# Swaps in an antibody Fv against a Syntrophomonadaceae toxin

The surface covered on this Syntrophomonadaceae toxin consisted mostly of loops, bordered by helix and strand. It combined an aromatic, nonpolar patch under the antibody's heavy chain with a charged, arginine-rich stretch under the light chain.

Target sequence: MADGEVRPRSEVISYLQDIHAKLMLDKINNLIIWPRADRKNERCMEELGLRHNDVADILQSLDEKHYHETVPDFDFPGERLWVFLYQYYEHVLYIKIKLRARVICVSFHGNEYED

Starting Fv: VH: QVQLPESGPRLVKPSETLSLTCSVSGESVSNPFYIWTWIRQHPGKGLEWIGNIDHDRSTLYSPSLKTRLTISIDTSKNQFYLRLNSATAADTAVYYCARMSSDGSLDDLSHLSMAVWGQGTTVTVSS VL: DIVMTQSPLSLPVTPGEPASISCRSSQSLVGTDDNTRLDWYLQKPGQSPQLLIYLVSNRASGVPDRFSGSGSGTYFTLKISRVEAEDVGVYYCMQDVGENYTFGQGTKVEIK

All structures and effects on binding here were computational judgments of a predicted interface, not measurements. Binder residues carry H: (heavy) or L: (light), and target residues have no prefix. Numbering is sequential along each chain.

## 1. L:G98D

L:Gly98, in CDR-L3, made a backbone hydrogen bond to Arg39. With aspartate there, predicted affinity increased, and the swap was kept. L:Asp98 only grazed Arg39, the backbone bond passed to L:Val97, and L:Tyr101 lost its hydrogen bond and packing with that arginine. Extra negative charge near a basic surface may have outweighed the loss.

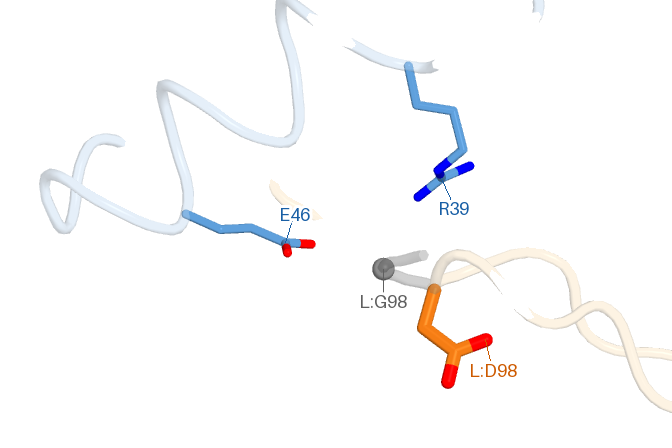
L:G98D near Arg39 and Glu46, with the old side chain gray, the new one orange and target residues blue. These views use one predicted model apiece and draw its polar contacts as dashes; the text follows the consensus of the predictions, so the two can differ.

## 2. H:I35V

This swap shortened H:Ile35 of CDR-H1, which rested against Ala37. The predicted effect was negative. Valine still reached Ala37, and L:Arg37 gained a salt bridge to Glu42, but the hydrogen bonds from H:Asp54 to the Ala37 backbone and from L:Val97 to Arg39 disappeared. Isoleucine may have seated this target loop better.

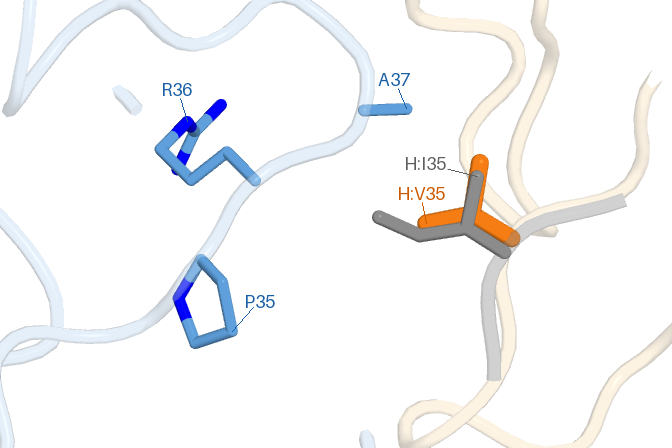
H:I35V beside Pro35, Arg36 and Ala37.

## 3. L:Y101D

In the best design so far, L:Tyr101 of CDR-L3 only brushed Arg39. Predicted affinity decreased when it became aspartate. The new residue formed a salt bridge with Arg39, and L:Glu99 came against Arg43. Perhaps the ion pair could not repay the cost of desolvating a carboxylate and losing the ring.

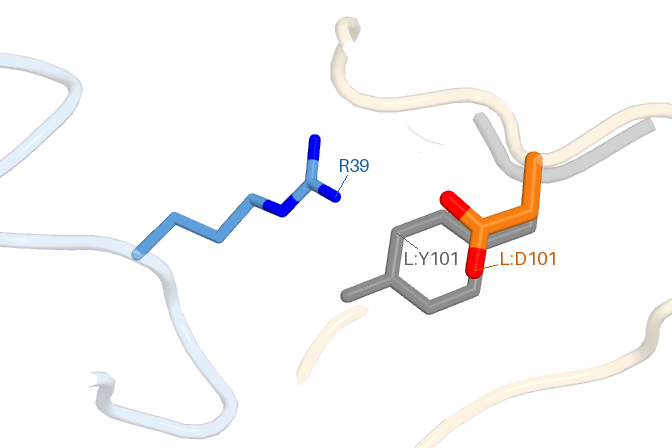
L:Y101D beside Arg39.

## 4. H:P32V + L:V97Q

H:Pro32 of CDR-H1 lay against Asp75 and Phe76, while the backbone of L:Val97 in CDR-L3 hydrogen-bonded to Arg39. Together, the swaps had a strongly negative predicted effect.

Both positions kept their contacts, H:Val32 also reached Trp34, and L:Gln97 added a hydrogen bond to Glu46, so the contacts did not explain the result. Losing proline's rigidity was one possible cause, but neither swap was tried alone.

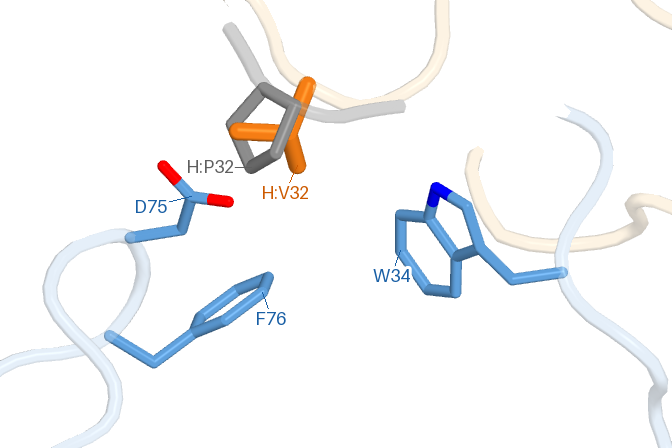
H:P32V with Trp34, Asp75 and Phe76.

## 5. H:L60G + L:G31E

H:Leu60 of CDR-H2 leaned on Arg39, and L:Gly31 of CDR-L1 made faint contact with Arg51. Predicted affinity decreased sharply for this candidate, which could not be placed reliably on the target. Removing leucine's packing or crowding the glycine site could each have been responsible.

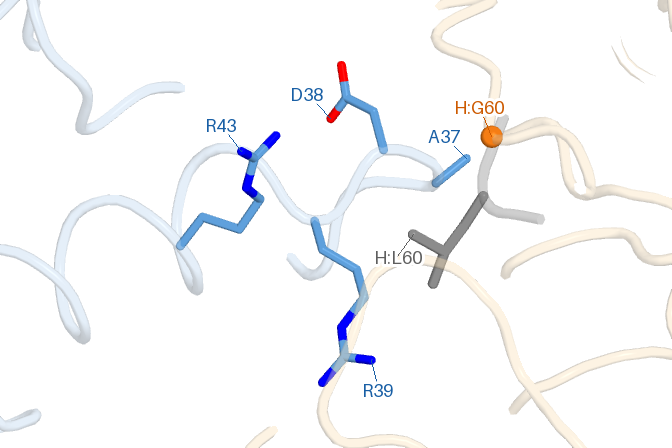
H:L60G with Ala37, Asp38, Arg39 and Arg43.

## 6. H:F33I + L:R37G

The ring of H:Phe33 in CDR-H1 met Trp34 and Phe76, while L:Arg37 in CDR-L1 sat near the like charge of Arg39. The predicted effect was large and negative, and the binding mode became uncertain. Any relief of repulsion may have been outweighed by lost aromatic packing or a looser CDR-L1.

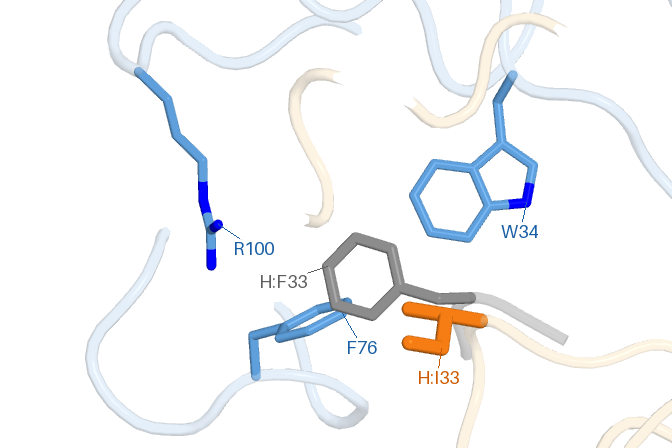
H:F33I with Trp34, Phe76 and Arg100.

## 7. H:L109M + H:S110T

In CDR-H3, H:Leu109 covered Trp34 and Pro35, and H:Ser110 had no consistent partner on the target. Predicted affinity increased, making this the best design so far, with both swaps joining L:G98D.

H:Met109 covered the same nonpolar pair, and H:Thr110 just reached Arg102. The branched threonine might have steadied the loop, though this candidate alone could not separate the swaps.

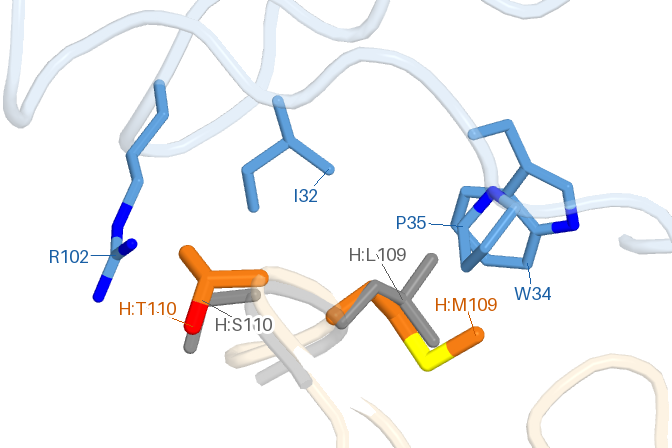
H:L109M + H:S110T with Ile32, Trp34, Pro35 and Arg102.

## 8. H:M109L

H:Met109, lying over Trp34 and Pro35, was returned to leucine while H:Thr110 stayed. Predicted affinity was essentially unchanged, and methionine was retained. Leucine touched the same residues plus Ile32. Either hydrophobic side chain seemed to serve, which suggested that H:S110T had supplied the previous gain.

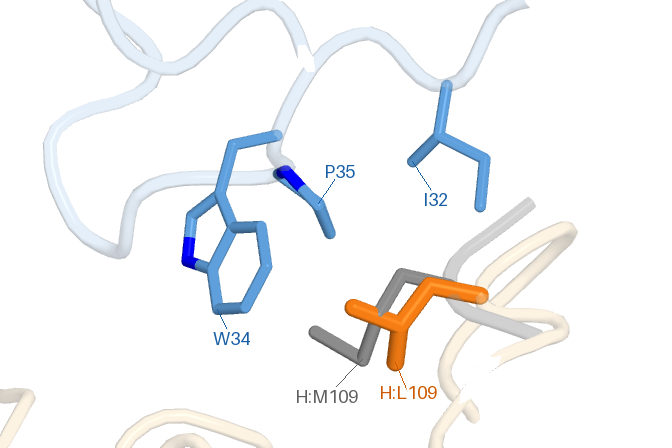
H:M109L with Ile32, Trp34 and Pro35.

## 9. L:E99D

L:Glu99 of CDR-L3 lay along Arg39 and formed a salt bridge with Arg43. Shortening it had a neutral predicted effect, so glutamate stayed. Aspartate paired with both arginines, the H:Asp107 backbone bonded to Arg102, and L:Arg37 was no longer close to Arg39. Charge may have mattered more here than side-chain length.

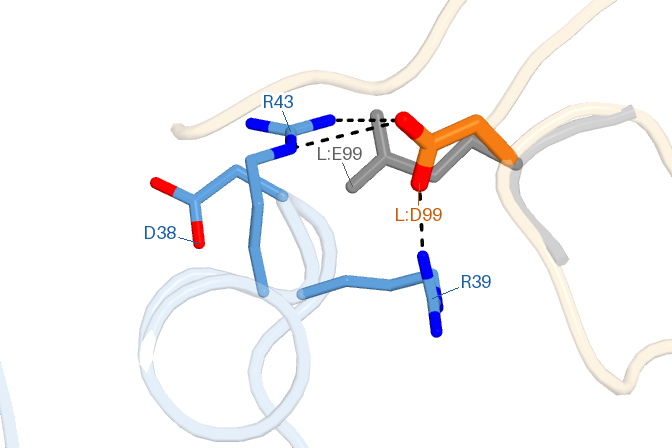
L:E99D with Asp38, Arg39 and Arg43.

## 10. L:D33N

L:Asp33 of CDR-L1, in marginal contact with His52, was replaced by its neutral amide. A large decrease in predicted affinity followed. Asparagine touched His52 just as lightly, leaving no explanation in the contacts. The carboxylate may have supported the loop's shape or attracted the basic surface from a distance.

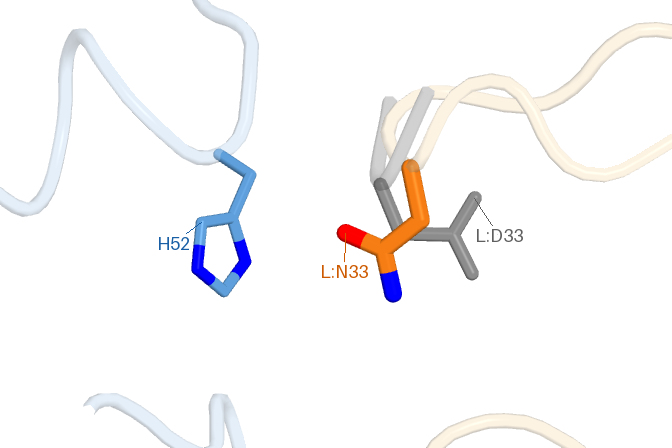
L:D33N beside His52.

## 11. H:I35F + L:D33G

This candidate enlarged H:Ile35, which sat against Ala37, and removed the side chain of L:Asp33 at the edge of His52. The predicted effect was negative.

H:Phe35 spread across Pro35, Arg36 and Ala37, while L:Gly33 still skimmed His52. The result fitted a need for the charge of L:Asp33, but whether phenylalanine softened or added to the loss remained unknown.

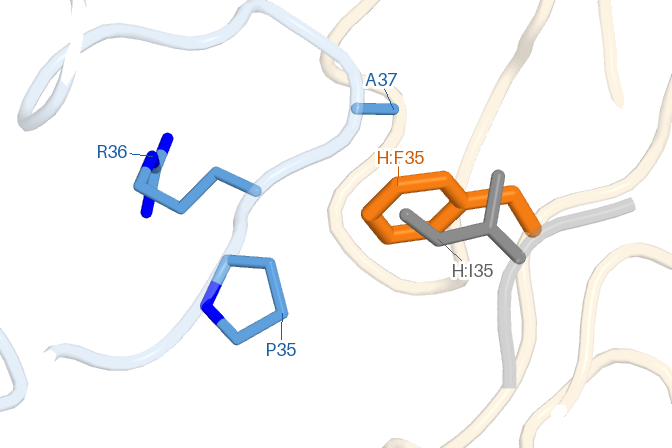
H:I35F with Pro35, Arg36 and Ala37.

## 12. L:D34M

L:Asp34 of CDR-L1 formed a salt bridge with Arg51. With methionine in its place, predicted affinity decreased steeply, and no dependable bound arrangement emerged. The likely reason was that a neutral side chain could not complement the arginine's charge.

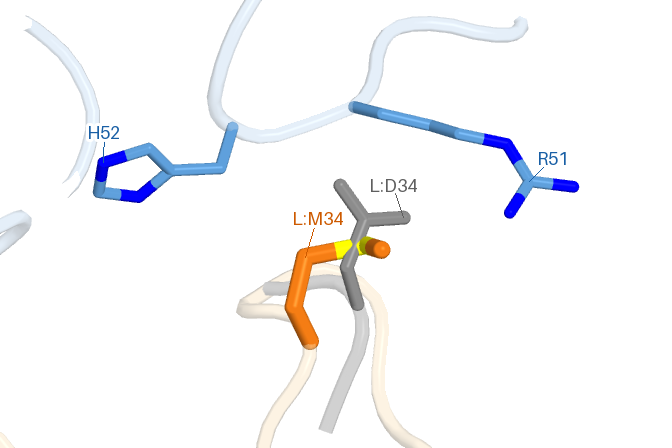
L:D34M with Arg51 and His52.

## 13. L:D34W

The same partner of Arg51, L:Asp34, was changed to tryptophan. The predicted effect was again strongly negative, with the Fv's placement unresolved. Although an indole can stack against arginine, the losses with both flexible and aromatic replacements pointed to a need for the small, charged aspartate.

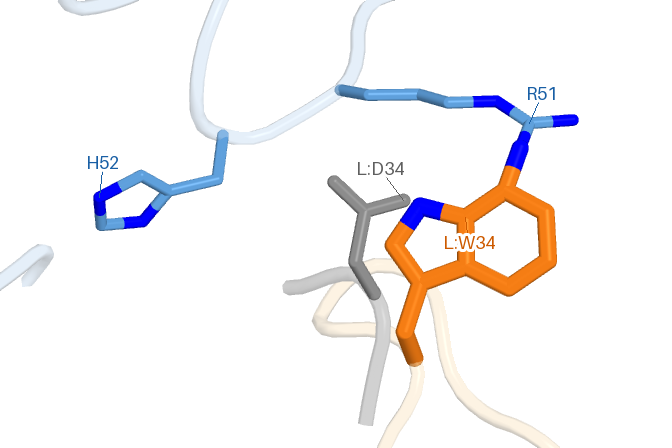
L:D34W with Arg51 and His52.

## 14. H:D107W

H:Asp107 of CDR-H3 made only glancing contact with Ile32. Tryptophan increased predicted affinity, and this candidate became the best design so far.

H:Trp107 nestled against Trp34, Phe76, Arg100 and Ile104. Its broad ring probably buried nonpolar surface that aspartate had left unused, extending the aromatic cluster that already included H:Phe33.

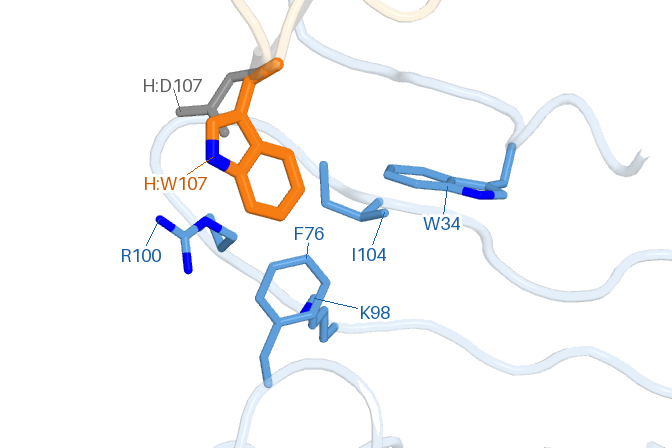
H:D107W with Trp34, Phe76, Lys98, Arg100 and Ile104.

## 15. H:I53L

H:Ile53 of CDR-H2 scarcely reached Ala37. Predicted affinity held level with leucine, and the swap was not carried forward. Contact with Ala37 stayed slight, consistent with a peripheral position that accepted either isomer.

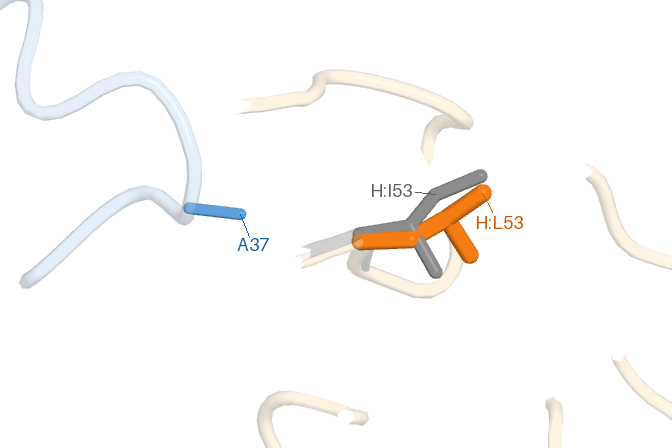
H:I53L beside Ala37.

## 16. H:T59I

H:Thr59 of CDR-H2 lay at the fringe of Ala37 and Asp38. The predicted effect of isoleucine was negligible, so threonine remained. The new side chain was equally peripheral. Elsewhere, H:Ser58 bonded to the Ala37 backbone, H:Trp107 reached Lys98 and H:Asp108 formed a salt bridge with Arg102, without evident net benefit.

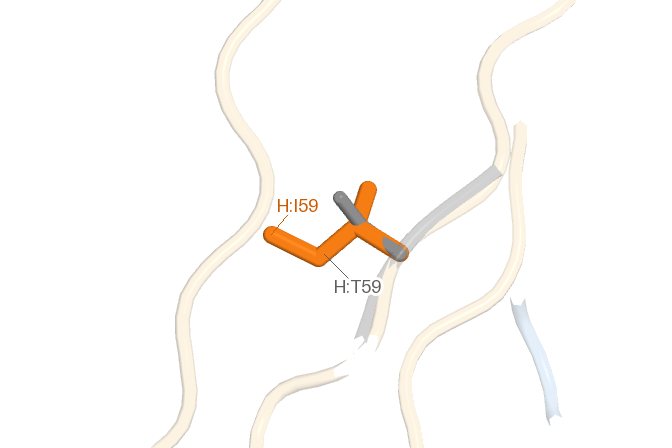
H:T59I, with no target residue near enough to be drawn.

## The final design and what the target wants

Candidate 14 was the overall best, carrying H:D107W + H:L109M + H:S110T + L:G98D. Its predicted affinity was far above that of the starting Fv, and its interface was modelled with confidence.

Final Fv: VH: QVQLPESGPRLVKPSETLSLTCSVSGESVSNPFYIWTWIRQHPGKGLEWIGNIDHDRSTLYSPSLKTRLTISIDTSKNQFYLRLNSATAADTAVYYCARMSSDGSLWDMTHLSMAVWGQGTTVTVSS VL: DIVMTQSPLSLPVTPGEPASISCRSSQSLVGTDDNTRLDWYLQKPGQSPQLLIYLVSNRASGVPDRFSGSGSGTYFTLKISRVEAEDVGVYYCMQDVDENYTFGQGTKVEIK

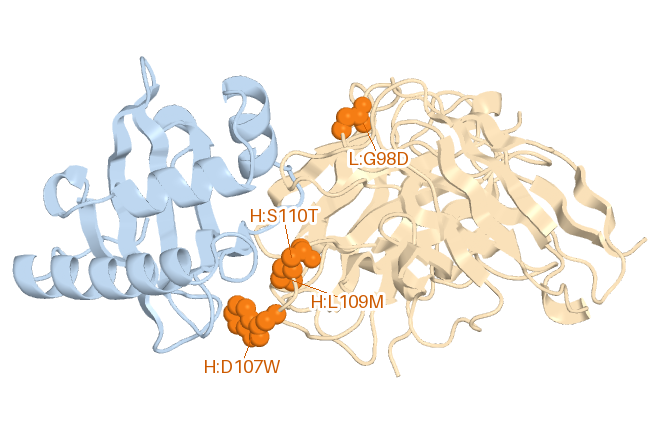
The whole final complex, with the target pale blue, the binder pale orange and side chains changed from the start as orange spheres.

Around Trp34, Pro35 and Phe76, the predictions favored large nonpolar side chains: tryptophan at H:107 and methionine or leucine at H:109, probably helped by threonine at H:110. H:Pro32 and H:Phe33 also covered this patch and seemed worth keeping, as did H:Leu60 against Arg39, although each was changed only in a paired swap. Against Ala37, isoleucine was preferred to valine at H:35.

On the charged side, the predictions favored acidic light-chain residues: L:Asp34 opposite Arg51, L:Asp33 beside it, and L:Asp98 near Arg39. Either acid served at L:99 for Arg43.

The predictions argued against neutralizing either of those CDR-L1 aspartates or trading L:Tyr101 for aspartate. Contacts alone were a poor guide, since a new salt bridge could accompany a decrease in predicted affinity, and a residue that hardly met the target could still be costly to replace.